Side-chain replacements in a nanobody against a Marinobacter inositol monophosphatase-like protein

The surface this nanobody covers is made of helices, a short strand and neighbouring loops, with nonpolar patches lying among charged side chains. It belongs to a Marinobacter protein of the 1,6-bisphosphatase and inositol monophosphatase-like group, possibly a single domain of it.

Target sequence: MRASEIKLPEKAAIATNLLDQARKSEDPMLWGEMAAVLARDSGMFRTSGCVVLDIARVSAGLMDAAIIFRPEAAELDLGVTLAMESGALTGDFSGNPSTGNARQLVVANPKLFREVLKVLHPFRGRLPR

Starting nanobody: QVQLQESGGGLVQAGGSLRLSCTTSGLGYRILQISWFRQAPGEEREFVGAIWLANGYTDYADSVKGRFTISRDNAKNTFYLQMNSLKTEDTAVYYCAALARRIGPYSPLKLYWGQGTQVTVSS

Structure prediction before any mutation:
Amino acid sequence: MRASEIKLPEKAAIATNLLDQARKSEDPMLWGEMAAVLARDSGMFRTSGCVVLDIARVSAGLMDAAIIFRPEAAELDLGVTLAMESGALTGDFSGNPSTGNARQLVVANPKLFREVLKVLHPFRGRLPR
Amino acid sequence: QVQLQESGGGLVQAGGSLRLSCTTSGLGYRILQISWFRQAPGEEREFVGAIWLANGYTDYADSVKGRFTISRDNAKNTFYLQMNSLKTEDTAVYYCAALARRIGPYSPLKLYWGQGTQVTVSS
């Protein structure tokens, strides 16, 4: 399996679980704003409800990026390893390394990774722990 | 255990260049990513850049993009941080770190740190 090589955000297919966070959030507008910006700036926007599947699709080149909040530890360990073996990059919303206790995860092809982080940058100070 | 040792720090004039080295060892571990961080006195540790071992791709903090380059040698035991066009605000202790896990089942990803090397940029 190989990650895609799409490098322009407006042509990218993006998967996320961010809207799932709004159900239990004291600030549901944060998640809506993030989702709206991601949808506006991408070519396709999806919410699947399955973190492992989203990471696998990026690793297989079927999606271009996955933006995940609060992954389960097993999802993180397996998904990060699979993504990196496929040539995808991973990091938190600031681009820092994804350890086994990460609360933020971006998985993207190398040419798109930094562009996704730029889109997320305005929201980093508002994210809950 | 994963061991990292930085070297190559020192005093350099603004506008100059310096190359840091990070020698790694980790029998029984799979290293996925090597990253560089820096910490100035009184400040939090700051991400500088990273290299992903599977494909050699690199990424950098905006403050150093275009000036710093990460590479590795053919033996794959040593990683370099080439620092060009140095500024006084680049003065810090520089650390390398490895994102790795022990080979085997149920081994979480962890970040292992070197001891750091001092870089001082004078005007």
């Amino acid at each position: 399996m190989r990650a895609s090589e799409i490098k322009l955000p407006e042509k990218a297919a993006i998967a996320t679980n961010l809207l799932d966070q709004a159900r239990k959030s004291e600030d549901p507008m944060l998640w809506g704003e993030m989702a709206a910006v991601l949808a506006r700036d991408s070519g396709m926007f999806r919410t699947s409800g399955c973190v492992v599947l989203d990471i696998a699709r990026v690793s297989a080149g079927l999606m271009d990026a996955a933006i995940i909040f609060r992954p389960e530890a097993a999802e993180l360990d397996l998904g990060v390893t699979l993504a990196m073996e496929s040539g995808a990059l991973t990091g938190d919303f600031s681009g820092n390394p994804s350890t086994g206790n990460a609360r933020q995860l971006v998985v993207a092809n190398p040419k798109l990774f930094r562009e996704v982080l730029k889109v997320l940058h305005p929201f980093r100070g508002r994210l809950p722990r | 255990q994963v061991q990292l040792q930085e070297s190559g720090g020192g005093l350099v004039q603004a506008g100059g260049s310096l190359r840091l080295s990070c020698t790694t060892s980790g029998l029984g571990y799979r290293i996925l990513q090597i990253s560089w961080f820096r910490q100035a006195p009184g400040e939090e540790r700051e991400f500088v850049g990273a290299i992903w071992l599977a494909n050699g791709y690199t990424d950098y903090a905006d403050s150093v993009k275009g000036r710093f380059t990460i590479s590795r040698d053919n033996a794959k035991n040593t990683f370099y941080l080439q620092m060009n066009s140095l500024k006084t605000e680049d003065t810090a202790v520089y650390y390398c770190a490895a994102l790795a896990r022990r080979i085997g089942p149920y081994s979480p990803l962890k970040l292992y740190w070197g001891q750091g090397t001092q870089v001082t940029v004078s005007s």

All structures and binding changes here come from a model's assessment of each variant's interface, and none is measured. Numbering runs sequentially along each chain, without an antibody scheme. Each step alters the incumbent, the best design so far, and is compared with it. Residues belong to the nanobody unless marked as the target's.

Problem 1. What does Q33->R in CDR1 do?

Solution. Predicted affinity is far lower. Q33 rests against target P97, whereas the arginine variant cannot be placed reliably. A longer, charged side chain may be hard to accommodate beside that nonpolar ring. The starting design remains the incumbent.

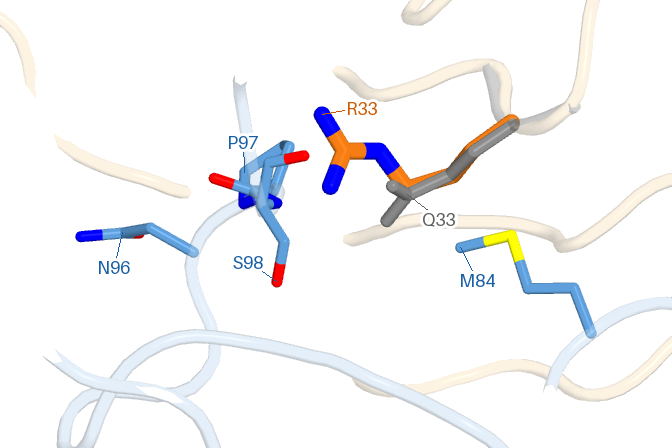
Q33->R is overlaid on the earlier pose near target M84 and P97, with the old side chain gray, the new one orange and target residues blue. These views use one predicted model apiece and draw its polar contacts as dashes; the text counts only contacts that most of the models share.

Problem 2. How does L99->G in CDR3 fare?

Solution. It underperforms badly in silico and is dropped. The leucine lies along target loop residues S98 and T99, and with glycine the binding geometry becomes uncertain. Removing the side chain probably costs a close fit and may also loosen CDR3.

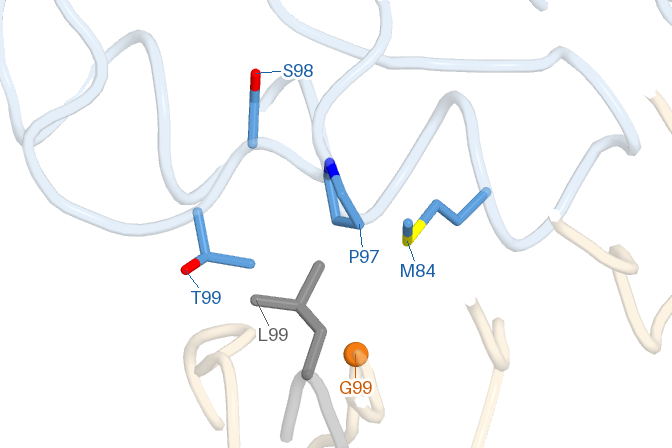
L99->G is shown with target P97, S98 and T99.

Problem 3. What follows from R101->A, also in CDR3?

Solution. The calculation strongly disfavors it. R101 hydrogen-bonds to target T81, which alanine's methyl group cannot do. No dependable complex emerges, suggesting that this long polar side chain helps secure CDR3 against the helix. R101 stays.

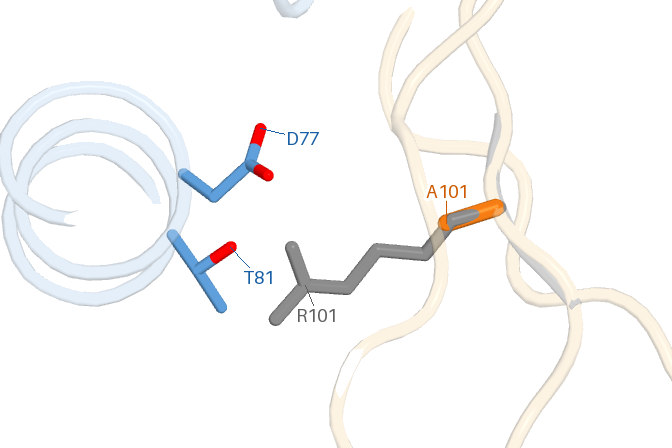
R101->A is overlaid on the earlier pose beside target D77 and T81.

Problem 4. What happens when W52->E in CDR2 accompanies L111->Y in CDR3?

Solution. The pair is predicted to diminish binding sharply and is discarded. W52 covers target M84 and L89, and L111 touches target P97, but the variant has no trustworthy placement. A carboxylate on a nonpolar patch could be costly, as could tyrosine's extra bulk; their effects cannot be separated here.

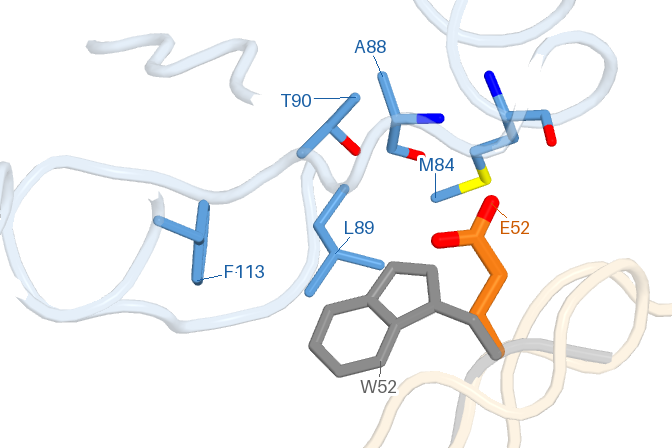
W52->E is overlaid on the earlier pose near target M84, L89 and F113.

Problem 5. What is the effect of S35->V in CDR1?

Solution. Predicted affinity is essentially unchanged. Serine only grazes target P97, while valine sits against it, but Q33 loses its own contact with that proline. One contact seems to be traded for another, and the incumbent stands.

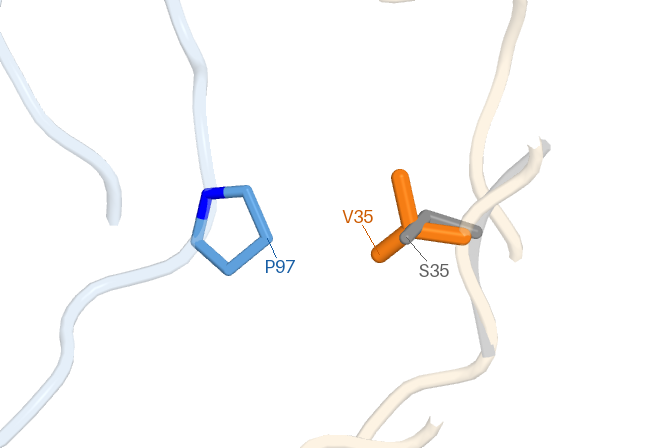
S35->V is shown with target P97.

Problem 6. How does Q33->L in CDR1 perform together with W52->E in CDR2?

Solution. This variant falls far below the incumbent in silico and is set aside. The original residues meet target P97, M84 and L89; their replacements leave the model unsure of the complex. W52->E, shared with step 4, is the natural suspect, but it is never tested alone, so leucine at 33 cannot be judged.

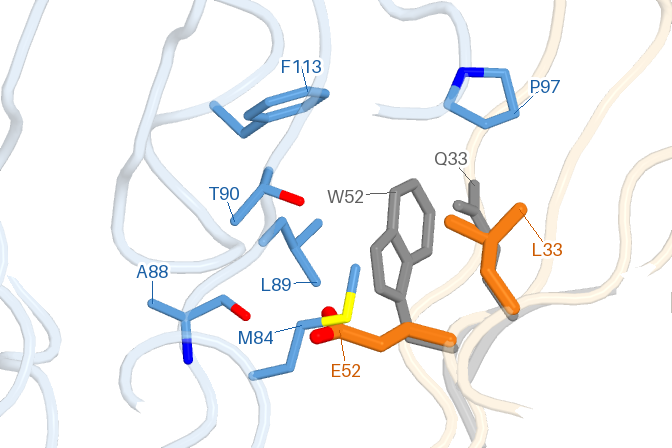
W52->E and Q33->L are overlaid on the earlier pose near target M84, L89 and P97.

Problem 7. What comes of Y57->W in CDR2 with L99->I in CDR3?

Solution. The combination is heavily disfavored by the calculation, so neither is kept. Y57 lies against target L89 and P110, and L99 against target S98 and T99, yet the variant finds no convincing position. Tryptophan enlarges the ring and isoleucine branches nearer the backbone, and either change of shape might spoil the fit.

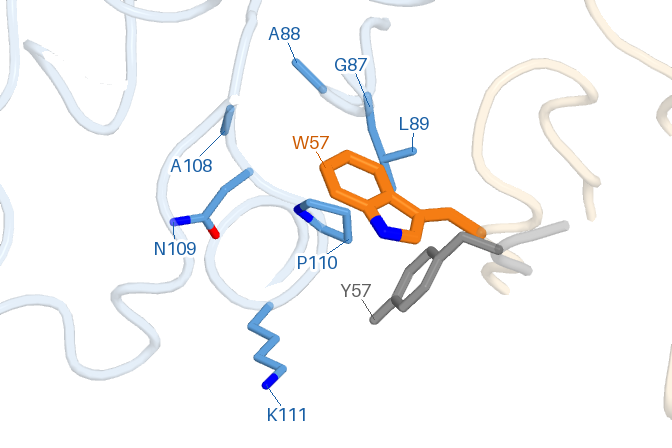
Y57->W is overlaid on the earlier pose near target L89 and P110.

Problem 8. How does W52->F in CDR2 compare?

Solution. It outperforms the starting design in silico and becomes the incumbent. Phenylalanine touches target M84 and L89 just as tryptophan does, so the contacts alone do not explain the gain. Perhaps a compact, wholly nonpolar ring fits this patch more comfortably.

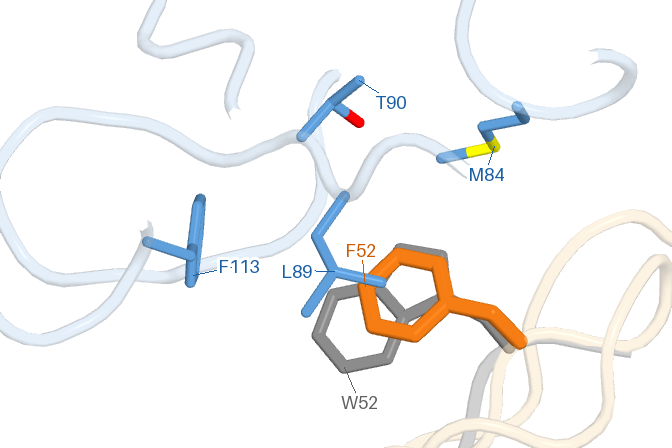
W52->F is shown with target M84, L89 and F113.

Problem 9. What does L32->K in CDR1 do?

Solution. Predicted affinity drops steeply, and L32 is retained. Leucine nestles against target M84, while the lysine variant has no well-defined placement. Although acidic target E85 is nearby, a charged group appears a poor substitute for hydrophobic contact with methionine.

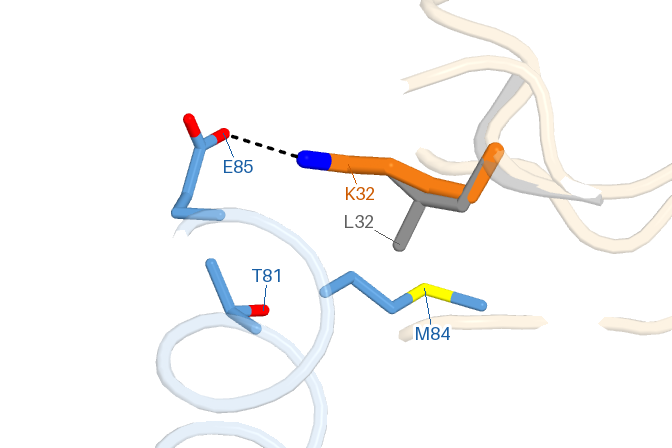
L32->K is shown with target T81, M84 and E85.

Problem 10. How does S107->K in CDR3 fare?

Solution. It underperforms in silico and is not adopted. Serine and lysine alike make only marginal contact with target D77, so the added positive charge gains no salt bridge. The contacts leave the decline itself unexplained.

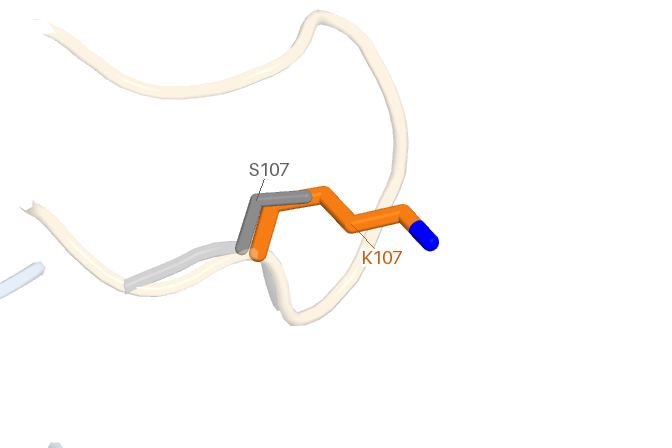
S107->K is shown, with no target residue close enough to be drawn.

Problem 11. What results from R102->P in CDR3?

Solution. It is predicted to diminish binding greatly, so the incumbent holds. R102 has no consistent contact with the target, yet the proline variant cannot be positioned with confidence. Proline restricts the backbone and lacks an amide hydrogen, so it may distort the loop that presents R101.

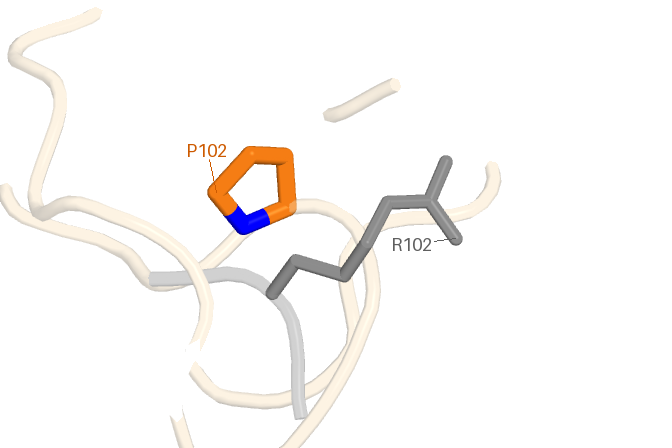
R102->P is shown, with no target residue close enough to be drawn.

Problem 12. What happens with R30->K in CDR1 plus F52->V in CDR2?

Solution. The calculation disfavors the pair by a wide margin, and both are dropped. K30 forms a salt bridge with target E85, which R30 only brushes, while V52 keeps target M84 but loses L89. Elsewhere, F47, A54 and Y57 gain contacts with target R114, E85 and G87, respectively. Q33 leaves target P97, D59 leaves target F113, and N55 loses its hydrogen bond to the target G87 backbone. Valine may be too small to hold CDR2 in place, though neither replacement is isolated.

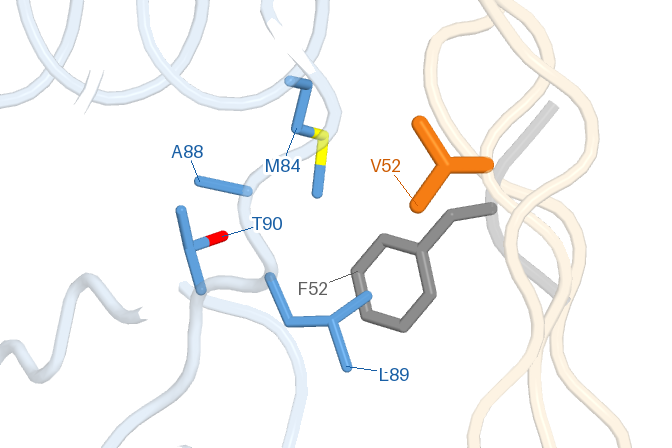
F52->V is shown with target M84 and L89.

Problem 13. What is the effect of P108->R in CDR3?

Solution. It is predicted to boost binding and joins F52 in the incumbent. Proline scarcely reaches target D77. Arginine lies against that aspartate, forms a salt bridge with it and hydrogen-bonds to the target G100 backbone. The contrast with K107 suggests that a positive charge helps here when it can actually reach its partner.

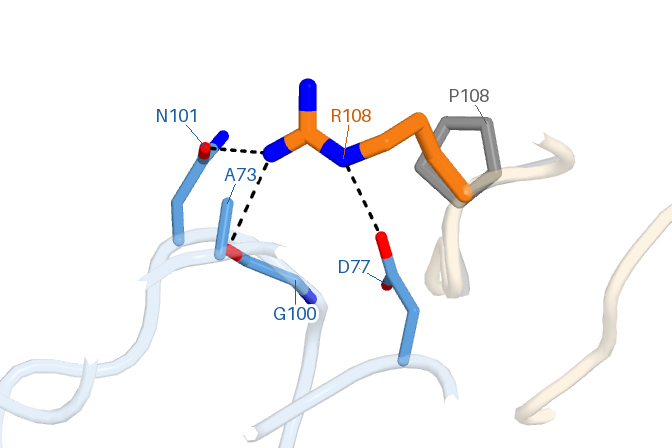
P108->R is shown with target D77 and G100.

Problem 14. How does L99->Y in CDR3 perform?

Solution. Predicted affinity is much lower, and leucine stays. Its contacts with target S98 and T99 give way to an unresolved binding arrangement. With glycine also disfavored, this site seems to need a side chain of about leucine's size.

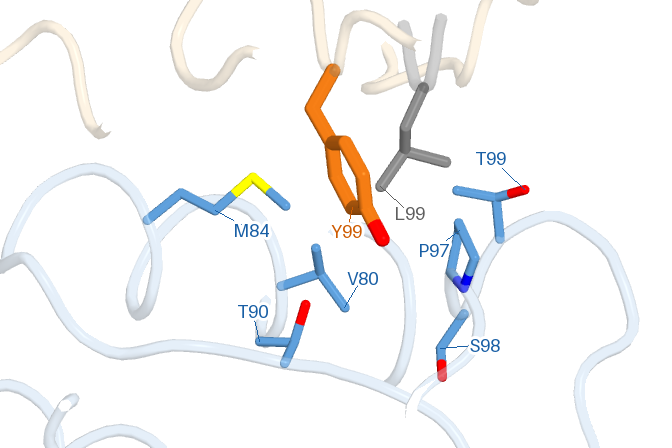
L99->Y is shown with target V80, M84, P97, S98 and T99.

Problem 15. What comes of S35->T in CDR1 with N55->A in CDR2?

Solution. The pair is favored by the calculation and gives a new incumbent. T35 settles against target P97, which serine only skims, and unlike with valine, Q33 keeps its contact there. A55 exchanges asparagine's hydrogen bond to the target G87 backbone for simple packing, while D59 loses contact with target F113. Closer fit may outweigh those losses, but neither replacement can be credited alone.

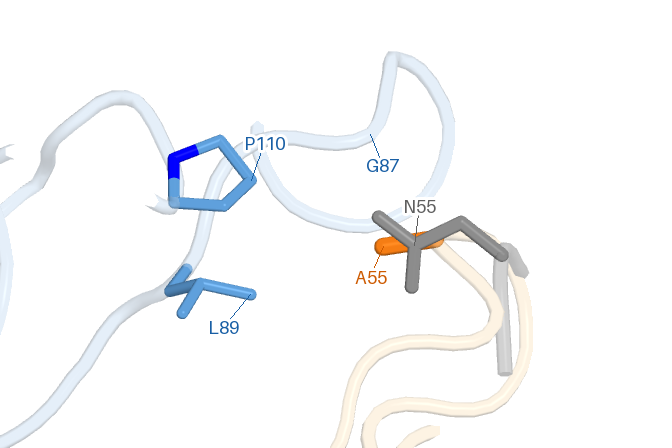
N55->A is shown with target G87, L89 and P110.

The best design overall carries S35->T, W52->F, N55->A and P108->R. It far outperforms the start in silico, although its modelled interface is only moderately confident.

Final nanobody: QVQLQESGGGLVQAGGSLRLSCTTSGLGYRILQITWFRQAPGEEREFVGAIFLAAGYTDYADSVKGRFTISRDNAKNTFYLQMNSLKTEDTAVYYCAALARRIGPYSRLKLYWGQGTQVTVSS

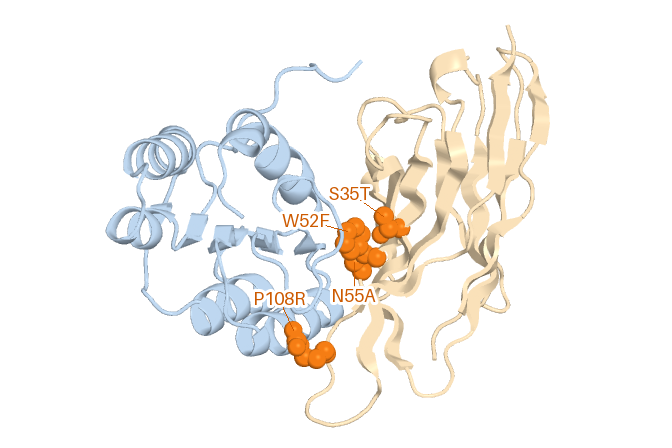
The final complex shows the target in pale blue, the nanobody in pale orange and the side chains that differ from the start as orange spheres.

The predictions favor a binder that covers the target's nonpolar patches with closely fitting side chains. Target M84 and L89 take leucine at 32 and phenylalanine at 52, with Y57 extending to target P110 and a small A55 beside target G87. Q33, T35, framework F37, L99 and L111 surround target P97, while L109 meets target V80 and T99 and pairs its backbone with that of target G100.

Around these patches, the modelled interface uses well-placed polar partners: R101 for target T81, R108 for target D77, R30 for target E85 and D59 for target R114. The calculations argue against positive charge at 32 or 33, much smaller or larger residues at 99, alanine at 101, proline at 102 and lysine at 107. Glutamate or valine at 52 also looks unpromising, though both appear only alongside other replacements.